# Designing an antibody Fv against a class II glutamine amidotransferase

This site on a class II glutamine amidotransferase from an Acidobacteriota bacterium crowds acidic, basic and nonpolar side chains together. Covering charged groups strips away their water, a cost that a binder has to repay with well-placed partners. Every structure and change in binding described here is a prediction, not a measurement.

Target sequence: MPVRTCARSASPGMSVIETNVHPFVYDRFMWMHNGAVANFERIKRRLRESLKDEFYNMIMGTTDSEHAFALFLNNVRVPFGEARGDDLRASLVETIARLNEWTRAAGILEPSHYNFAVTDGQSIVVSRYSSAAGQPANSLHISRGLRFECLPDGVCDMHTVKAQEQAAAVIVSSERLTDDKDDWLDVPDNHTVTVTPDLNVQVEAINL

Starting Fv: VH: EVQLQQSGAELVKPGASVKLSCTASGFTSDSEPTHWVKQRPEQGLEWIGRINPKSGKTKYDPKFQGKATITADTSSNSAYLQLSSLTSEDTAVYYCSRKDELTTREYWGQGTLVTVSA VL: DIQMTQSPSSLSASLGGKVTITCKASQDVGVVLAWYQHKPGKGPRLLIHYIKVLAPGIPSRFSGSGSGRDYSFSISNLEPEDIATYYCLQYYSLRTFGGGTKLEIK

The two are predicted to dock like this:
């Protein structure tokens, strides 16, 4: 079984754990994508043309995931230091909406997969989404606790937060990584989950 | 087709034991827990416990500690509920359930009636 | 040990009407609360999980809400097939069903 690890912030806030994807970083944000924008090359120019110069110029590679991140950053409607979890969610949902609009307008019939995770160190927002109507998106799970630990024998645990301990490891993964499946919130198909700094969880439908 | 198939009805005497089975087919993953639920006539539903099929770890409602034993056999995709020292209060329909990881759909077996009668 | 107090234990309503069932938990269960339908001769059926998220294939006339210790479940536009017993379930720590609400339609 592949080992999956948790990143833990030393300052107040939450950590986001990548599954098998490379995270992208800009300013205070970390972004991960599990999936693909179908036939991305056919919408890439349109996406790039929509970006403010700052986010256009941040793109160093060619991948759909990096471009989706730039679009997300472009869609944040408040200064980054003032953004709250609902601001991040709003940008994420708009990013998905734009990608759907452009792929549809290009006549792309292949499904796109928009399992995204983003954090600014204070809030985490994830999406589980597929553009194919009636087909479930790839699975996505969230766990919260004090820390995530895997032993050499492959047994993993999420250690719960005790009253006087600082929070928090938050793991976002395509699979549940611990033996106790009750450690995990299963993200419903076509929903976002927002975890705020006070560790409140909001589960909301993606309505496009 | 995703389904859980449970073993047939049991008529047993007080003090005996019974072992019920629940066989899974068509699930996208074999790592999801199997849960057991009791429904007595004119009573509500009671969660008995569950088993993680990979690790074999179980959890039980305290009311069923010592009464119920849940096991699994991964080679047959089956989970089992053993009830010991049967009394008339064990007369019930017993259900198994399991979630499919990919779709998040929850599936239930058809139920097994256990009747404890002298 | 989380207790779930469900009310009412039974209720009666007319076709096309609306009913509301409540559950009170002995402690905050966060978002991990579900509602089930159970008909005689069939296994229970998940209607709602995470307080308000409809299970696949469940029509939107079913709804859920709540926070903290207090949770509600509603059925609007009642249909004959809604005759059943309804249960809340907390799955924050172990799993505990509420006592059930038997729904009759006149």
């Amino acid at each position: 079984m592949p080992v999956r690890t948790c990143a833990r912030s030393a300052s107040p806030g939450m950590s986001v754990i990548e599954t098998n994807v490379h995270p992208f970083v800009y300013d205070r944000f970390m972004w991960m994508h599990n999936g693909a924008v179908a036939n991305f090359e056919r919408i890439k120019r349109r996406l790039r043309e929509s970006l403010k110069d700052e986010f256009y110029n941040m793109i160093m590679g060619t991948t759909d995931s990096e471009h989706a991140f730039a679009l997300f950053l472009n869609n944040v409607r408040v200064p980054f230091g003032e953004a709250r979890g609902d601001d991040l969610r709003a940008s994420l949902v708009e990013t998905i909406a734009r990608l759907n609009e452009w792929t549809r307008a290009a006549g792309i019939l292949e499904p796109s997969h928009y399992n995204f995770a983003v954090t600014d160190g204070q809030s985490i927002v994830v999406s589980r989404y597929s553009s194919a109507a009636g087909q479930p998106a790839n699975s996505l799970h969230i766990s919260r606790g004090l820390r995530f630990e895997c032993l050499p024998d492959g047994v993993c645990d999420m250690h719960t937060v005790k009253a006087q301990e600082q929070a928090a490891a938050v793991i976002v993964s395509s699979e549940r990584l611990t033996d106790d499946k009750d450690d995990w919130l299963d993200v419903p198909d076509n929903h976002t989950v927002t975890v705020t700094p006070d560790l409140n969880v909001q589960v909301e439908a993606i309505n496009l | 087709e995703v389904q859980l198939q449970q073993s047939g009805a049991e008529l047993v005497k007080p003090g005996a034991s019974v072992k019920l089975s629940c066989t899974a087919s068509g699930f996208t993953s074999d790592s999801e827990p199997t849960h057991w639920v009791k429904q007595r006539p004119e009573q509500g539903l009671e969660w008995i416990g569950r088993i993680n099929p990979k690790s074999g770890k179980t959890k039980y409602d305290p009311k069923f500690q010592g009464k119920a034993t849940i096991t699994a056999d991964t080679s047959s995709n089956s989970a089992y509920l053993q009830l010991s020292s049967l009394t008339s209060e064990d007369t019930a329909v017993y259900y198994c359930s399991r979630k499919d990881e990919l779709t998040t759909r929850e599936y239930w077996g058809q139920g097994t009636l256990v009747t404890v009668s002298a | 040990d989380i207790q779930m107090t469900q009310s009412p234990s039974s209720l009666s309503a007319s076709l096309g009407g609306k009913v509301t069932i409540t559950c009170k938990a002995s402690q905050d269960v966060g978002v991990v609360l579900a509602w089930y339908q159970h008909k005689p001769g069939k296994g229970p059926r998940l209607l709602i999980h995470y307080i308000k998220v409809l299970a696949p294939g469940i029509p939107s006339r079913f709804s859920g809400s709540g926070s903290g210790r207090d949770y509600s479940f509603s059925i609007s536009n009642l249909e004959p097939e809604d005759i059943a017993t309804y249960y809340c379930l907390q799955y924050y720590s172990l799993r505990t069903f509420g006592g059930g609400t038997k729904l009759e339609i006149k």

Numbering is sequential along each chain, and binder residues are marked VH or VL. Each candidate is compared with the working design, the best so far. Initially that is the starting Fv, which the model cannot place confidently on the target.

## 1. VH Glu32 to Ser and VH Arg50 to Ala

By the model, this candidate is about as likely to bind as the start. Two charged side chains, in CDR-H1 and CDR-H2, give way to small neutral ones that find no lasting partner. Neither substitution is kept.

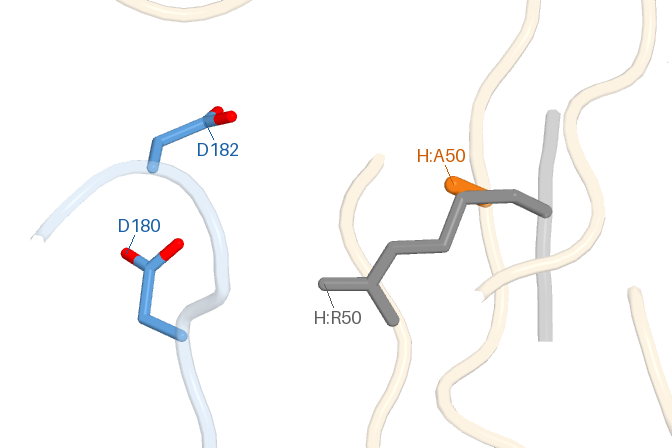
VH Arg50 to Ala with target Asp180 and Asp182, showing the old side chain in gray, the new in orange and target residues in blue. The close-ups each come from a single predicted structure, whose polar contacts are dashed; the text goes by what most predictions agree on, which may be fewer bonds.

## 2. VL Lys52 to Arg

Binding becomes less likely in the model. This CDR-L2 substitution preserves the positive charge, but with neither version reliably placed, contacts cannot explain the loss. Lysine stays.

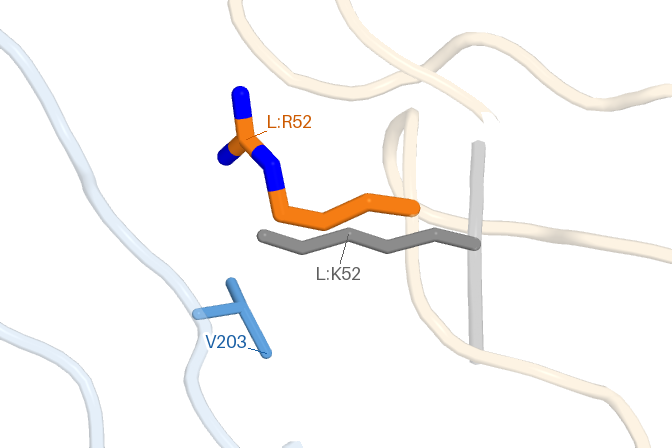
VL Lys52 to Arg with target Val203.

## 3. VH Leu102 to Gly and VL Tyr50 to Gln

The model finds this pair less likely to bind. CDR-H3 loses a nonpolar side chain and CDR-L2 an aromatic ring. The pose remains uncertain, the effects cannot be separated, and both are dropped.

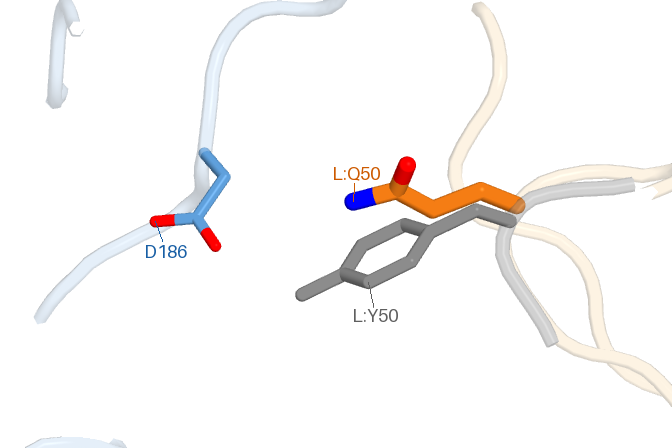
VL Tyr50 to Gln with target Asp186, the old binder laid onto the new pose.

## 4. VL Tyr50 to Gln and VL Val53 to Tyr

This candidate is also predicted to be less likely to bind, and is discarded. A ring elsewhere in CDR-L2 does not rescue a design lacking VL Tyr50, though there are no dependable contacts to say why.

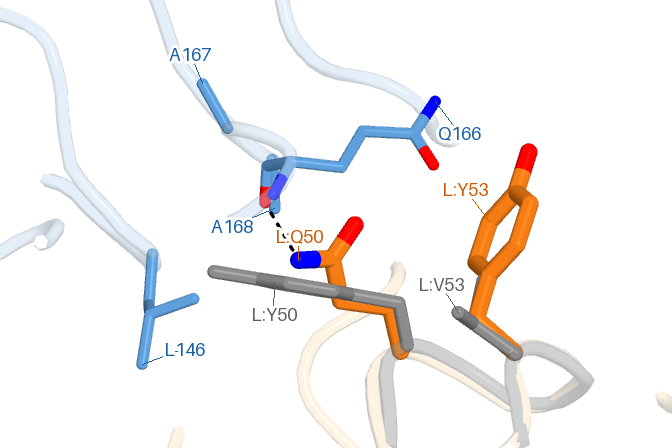
VL Tyr50 to Gln and Val53 to Tyr with target Leu146, Gln166, Ala167 and Ala168, the old binder laid onto the new pose.

## 5. VL Tyr92 to Arg

The Fv is more likely to bind, by the model, and this becomes the working design. A pose now emerges, yet the CDR-L3 arginine only grazes the target's Ala163, too little to explain the gain.

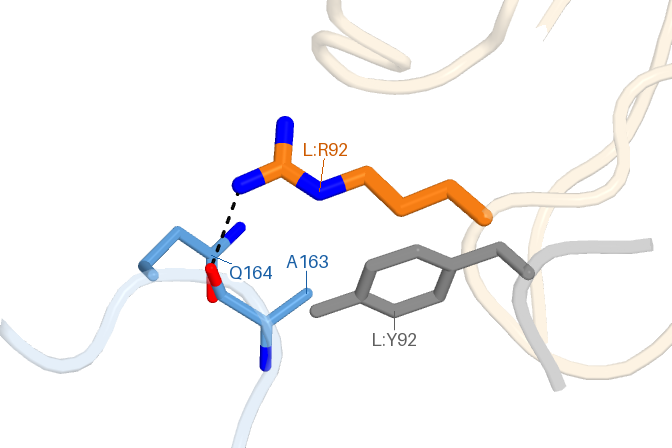
VL Tyr92 to Arg with target Ala163 and Gln164.

## 6. VH Lys59 to Leu

The modelled likelihood of binding falls sharply. The CDR-H2 lysine forms a salt bridge with the target's Asp180, and with leucine the pose becomes unreliable. A hydrocarbon side chain cannot pair with a carboxylate, which probably accounts for the loss. Lysine stays.

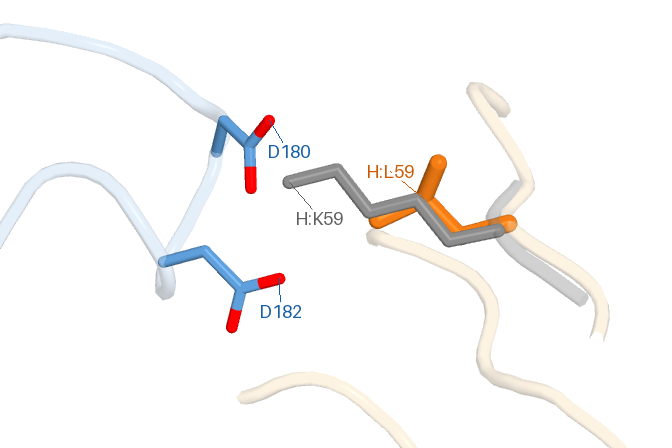
VH Lys59 to Leu with target Asp180 and Asp182.

## 7. VH Leu102 to Gln and VL Tyr50 to Val

Together these make binding less likely in the model. In the working design, the VH Leu102 backbone hydrogen-bonds to the target's Arg128, while VL Tyr50 rests against target Leu185 and Pro188 and hydrogen-bonds to the Asp186 backbone. The candidate has no settled pose. Valine lacks tyrosine's reach and hydroxyl, but either substitution could be responsible, and neither is kept.

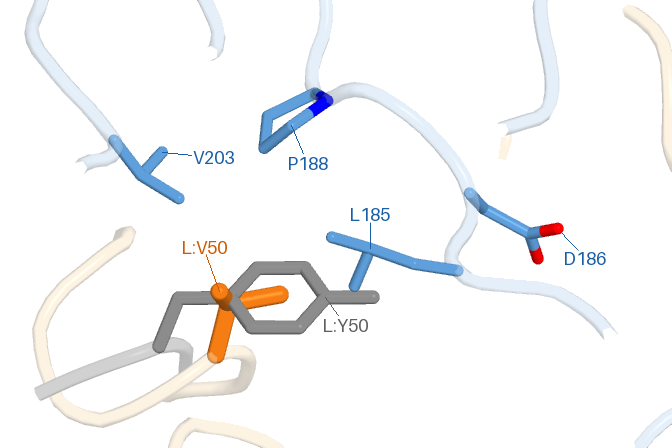
VL Tyr50 to Val with target Leu185, Asp186, Pro188 and Val203.

## 8. VH Leu102 to Ile

The predicted chance of binding is essentially unchanged. Isoleucine loses the backbone hydrogen bond to the target's Arg128 and makes no persistent contact, suggesting that this bond contributes little. Leucine remains.

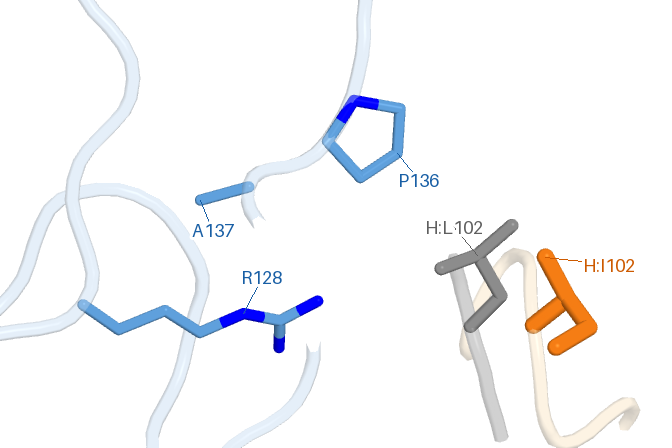
VH Leu102 to Ile with target Arg128, Pro136 and Ala137.

## 9. VH Glu101 to Gln

The model rates this candidate about equally likely to bind. The CDR-H3 glutamate lies against the target's His141 and hydrogen-bonds to it. Glutamine, of similar length, keeps the hydrogen bond, so the charge appears dispensable. The working design retains glutamate.

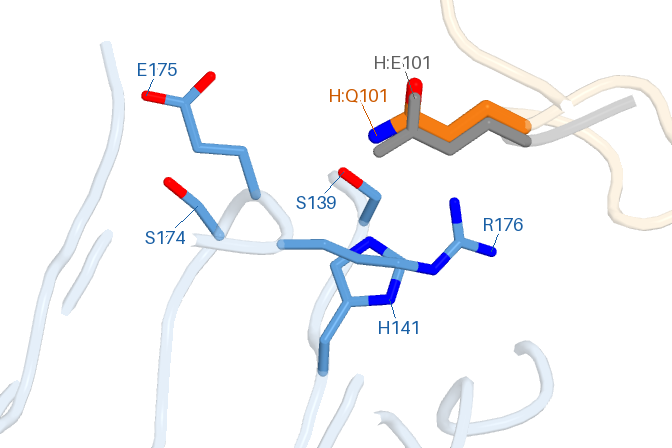
VH Glu101 to Gln with target Ser139, His141, Ser174, Glu175 and Arg176.

## 10. VH Glu32 to Asp

This candidate is far less likely to bind, by the model, and is set aside. Glutamate forms a salt bridge with the target's Arg176, whereas aspartate leaves the pose in doubt. The charge is the same, so this pose probably needs the reach of glutamate's extra methylene.

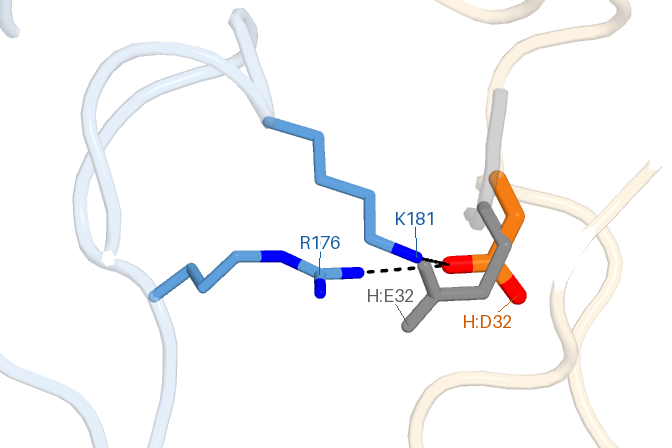
VH Glu32 to Asp with target Arg176 and Lys181.

## 11. VH Glu101 to Asp and VL Tyr50 to Arg

Binding is predicted to be much less likely, and both are dropped. The model can no longer place the Fv with confidence. Aspartate may fall short of the target's His141, and arginine would bring a charge to target Leu185 and Pro188, where tyrosine offers a ring. Their separate costs are unknown.

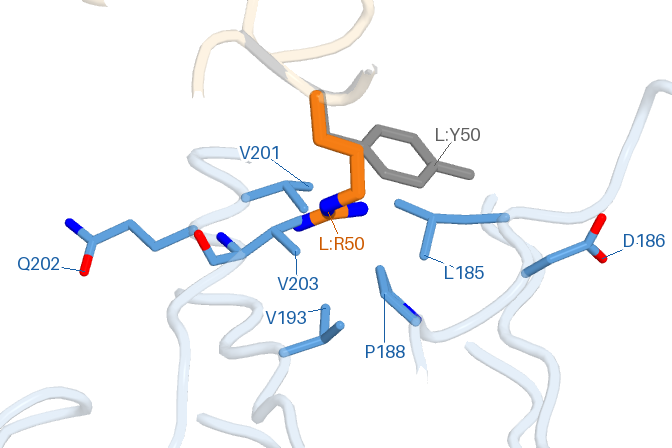
VL Tyr50 to Arg with target Leu185, Asp186, Pro188, Val193, Val201, Gln202 and Val203, the variant laid onto the earlier design's pose.

## 12. VL Val32 to Asp and VL Arg95 to Trp

The model makes this candidate far more likely to bind, and both substitutions enter the working design. Neither old residue has a regular partner. The CDR-L1 aspartate now forms a salt bridge with the target's Arg144, while the CDR-L3 tryptophan makes no consistent contact.

Elsewhere, VH Glu32 gains a salt bridge to target Lys181 and VH Lys57 meets target Asp179, although VH Lys99 comes near the like-charged Lys181. The new ion pairs plausibly help, but neither substitution is tested alone.

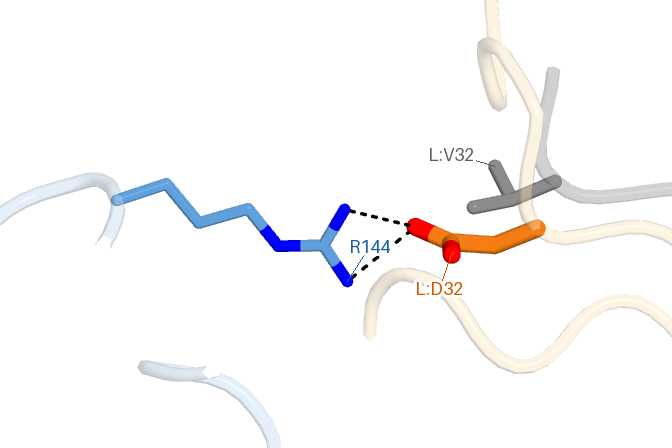
VL Val32 to Asp with target Arg144.

## 13. VH Arg50 to Gly

The predicted chance of binding drops steeply. Arginine forms salt bridges with both Asp180 and Asp182 of the target; glycine can supply neither, and the pose becomes uncertain. Removing this arginine in candidate 1 may have mattered little because the start has no established pose to lose. Arginine stays.

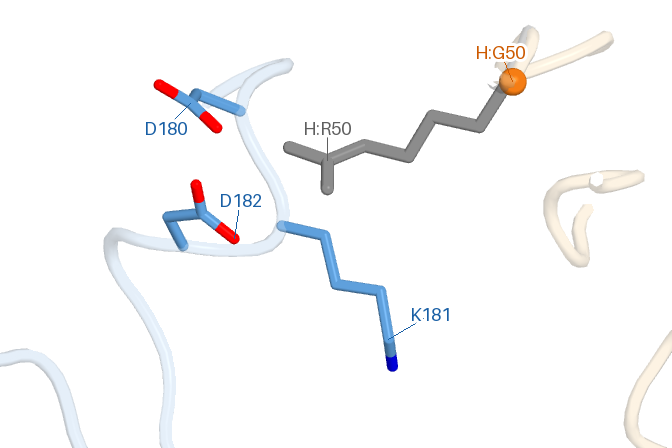
VH Arg50 to Gly with target Asp180, Lys181 and Asp182.

## 14. VH Arg50 to His

With histidine, the Fv is less likely to bind, by the model. Shorter and mostly uncharged, it holds neither target aspartate. VH Lys59 picks up a salt bridge with the target's Asp182, perhaps softening the loss. The substitution is not kept.

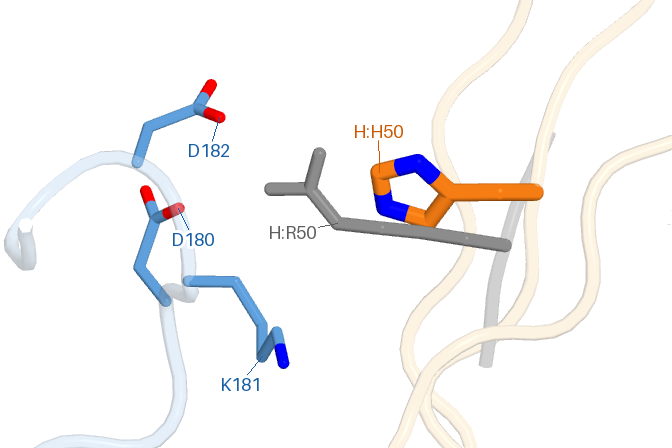
VH Arg50 to His with target Asp180, Lys181 and Asp182.

## 15. VH Glu101 to Tyr

Binding becomes far less likely in the model. Glutamate at this stage hydrogen-bonds to the target's Ser139 and His141, and tyrosine yields no trustworthy pose. Since glutamine is tolerated, bulk and shape are likelier causes than lost charge. Glutamate stays.

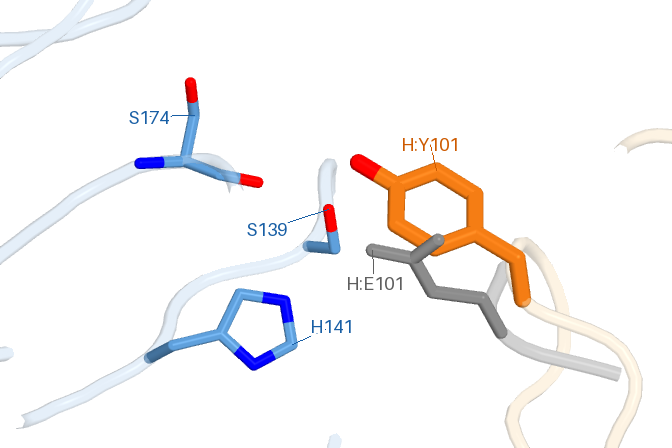
VH Glu101 to Tyr with target Ser139, His141 and Ser174, the variant laid onto the earlier design's pose.

## 16. VH Thr104 to Asp and VL Gly30 to Ser

The model finds this pair more likely to bind, and both are adopted. In CDR-H3, threonine only brushes the target's Arg128 and Asp189, whereas aspartate forms a salt bridge with Arg128. In CDR-L1, serine lightly touches target Arg144 and Val201, where glycine has no stable contact. The salt bridge is the more obvious explanation, though its effect is not isolated.

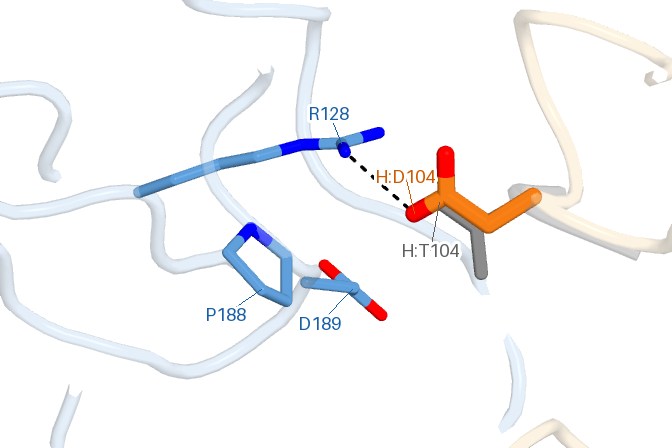
VH Thr104 to Asp with target Arg128, Pro188 and Asp189.

## What the target wants from a binder

The best design carries VH Asp104 and VL Ser30, Asp32, Arg92 and Trp95. By the model, it is far more likely to bind than the start, and its interface is confidently placed.

Final Fv: VH: EVQLQQSGAELVKPGASVKLSCTASGFTSDSEPTHWVKQRPEQGLEWIGRINPKSGKTKYDPKFQGKATITADTSSNSAYLQLSSLTSEDTAVYYCSRKDELTDREYWGQGTLVTVSA VL: DIQMTQSPSSLSASLGGKVTITCKASQDVSVDLAWYQHKPGKGPRLLIHYIKVLAPGIPSRFSGSGSGRDYSFSISNLEPEDIATYYCLQYRSLWTFGGGTKLEIK

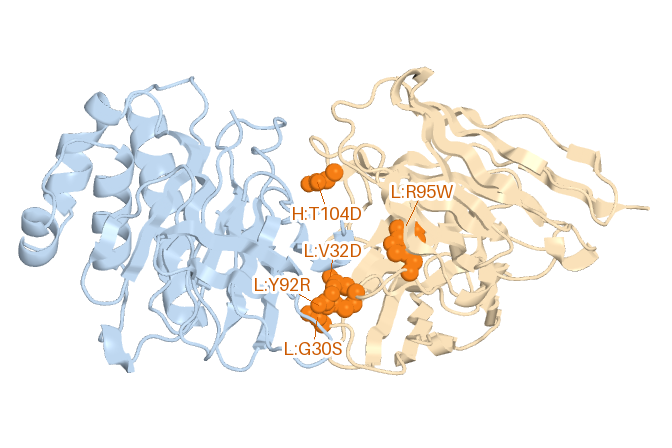
The final complex, with the target pale blue, the binder pale orange and side chains that differ from the start as orange spheres.

The predictions favor matching charges patch by patch. The target's Asp179, Asp180 and Asp182 take long basic side chains at VH Lys57, Arg50 and Lys59. Its basic residues take carboxylates: VH Glu32 for Arg176 and Lys181, VH Asp104 for Arg128, and VL Asp32 for Arg144.

The target's Ser139 and His141 suit a hydrogen-bonding side chain of glutamate's length at VH position 101. Target Leu185, Pro188 and Val203 accommodate the ring of VL Tyr50, whose replacements all lose ground, though always alongside another substitution.

Some like charges are tolerated. VL Arg92 lies against the target's Arg144 while hydrogen-bonding to its Asp182 backbone, and VH Lys99 pairs with target Asp186 despite nearby Arg176 and Lys181.

Once this pose is established, the predictions argue against removing the positive charge of VH Arg50 or Lys59, shortening VH Glu32, or putting a bulky ring in place of VH Glu101.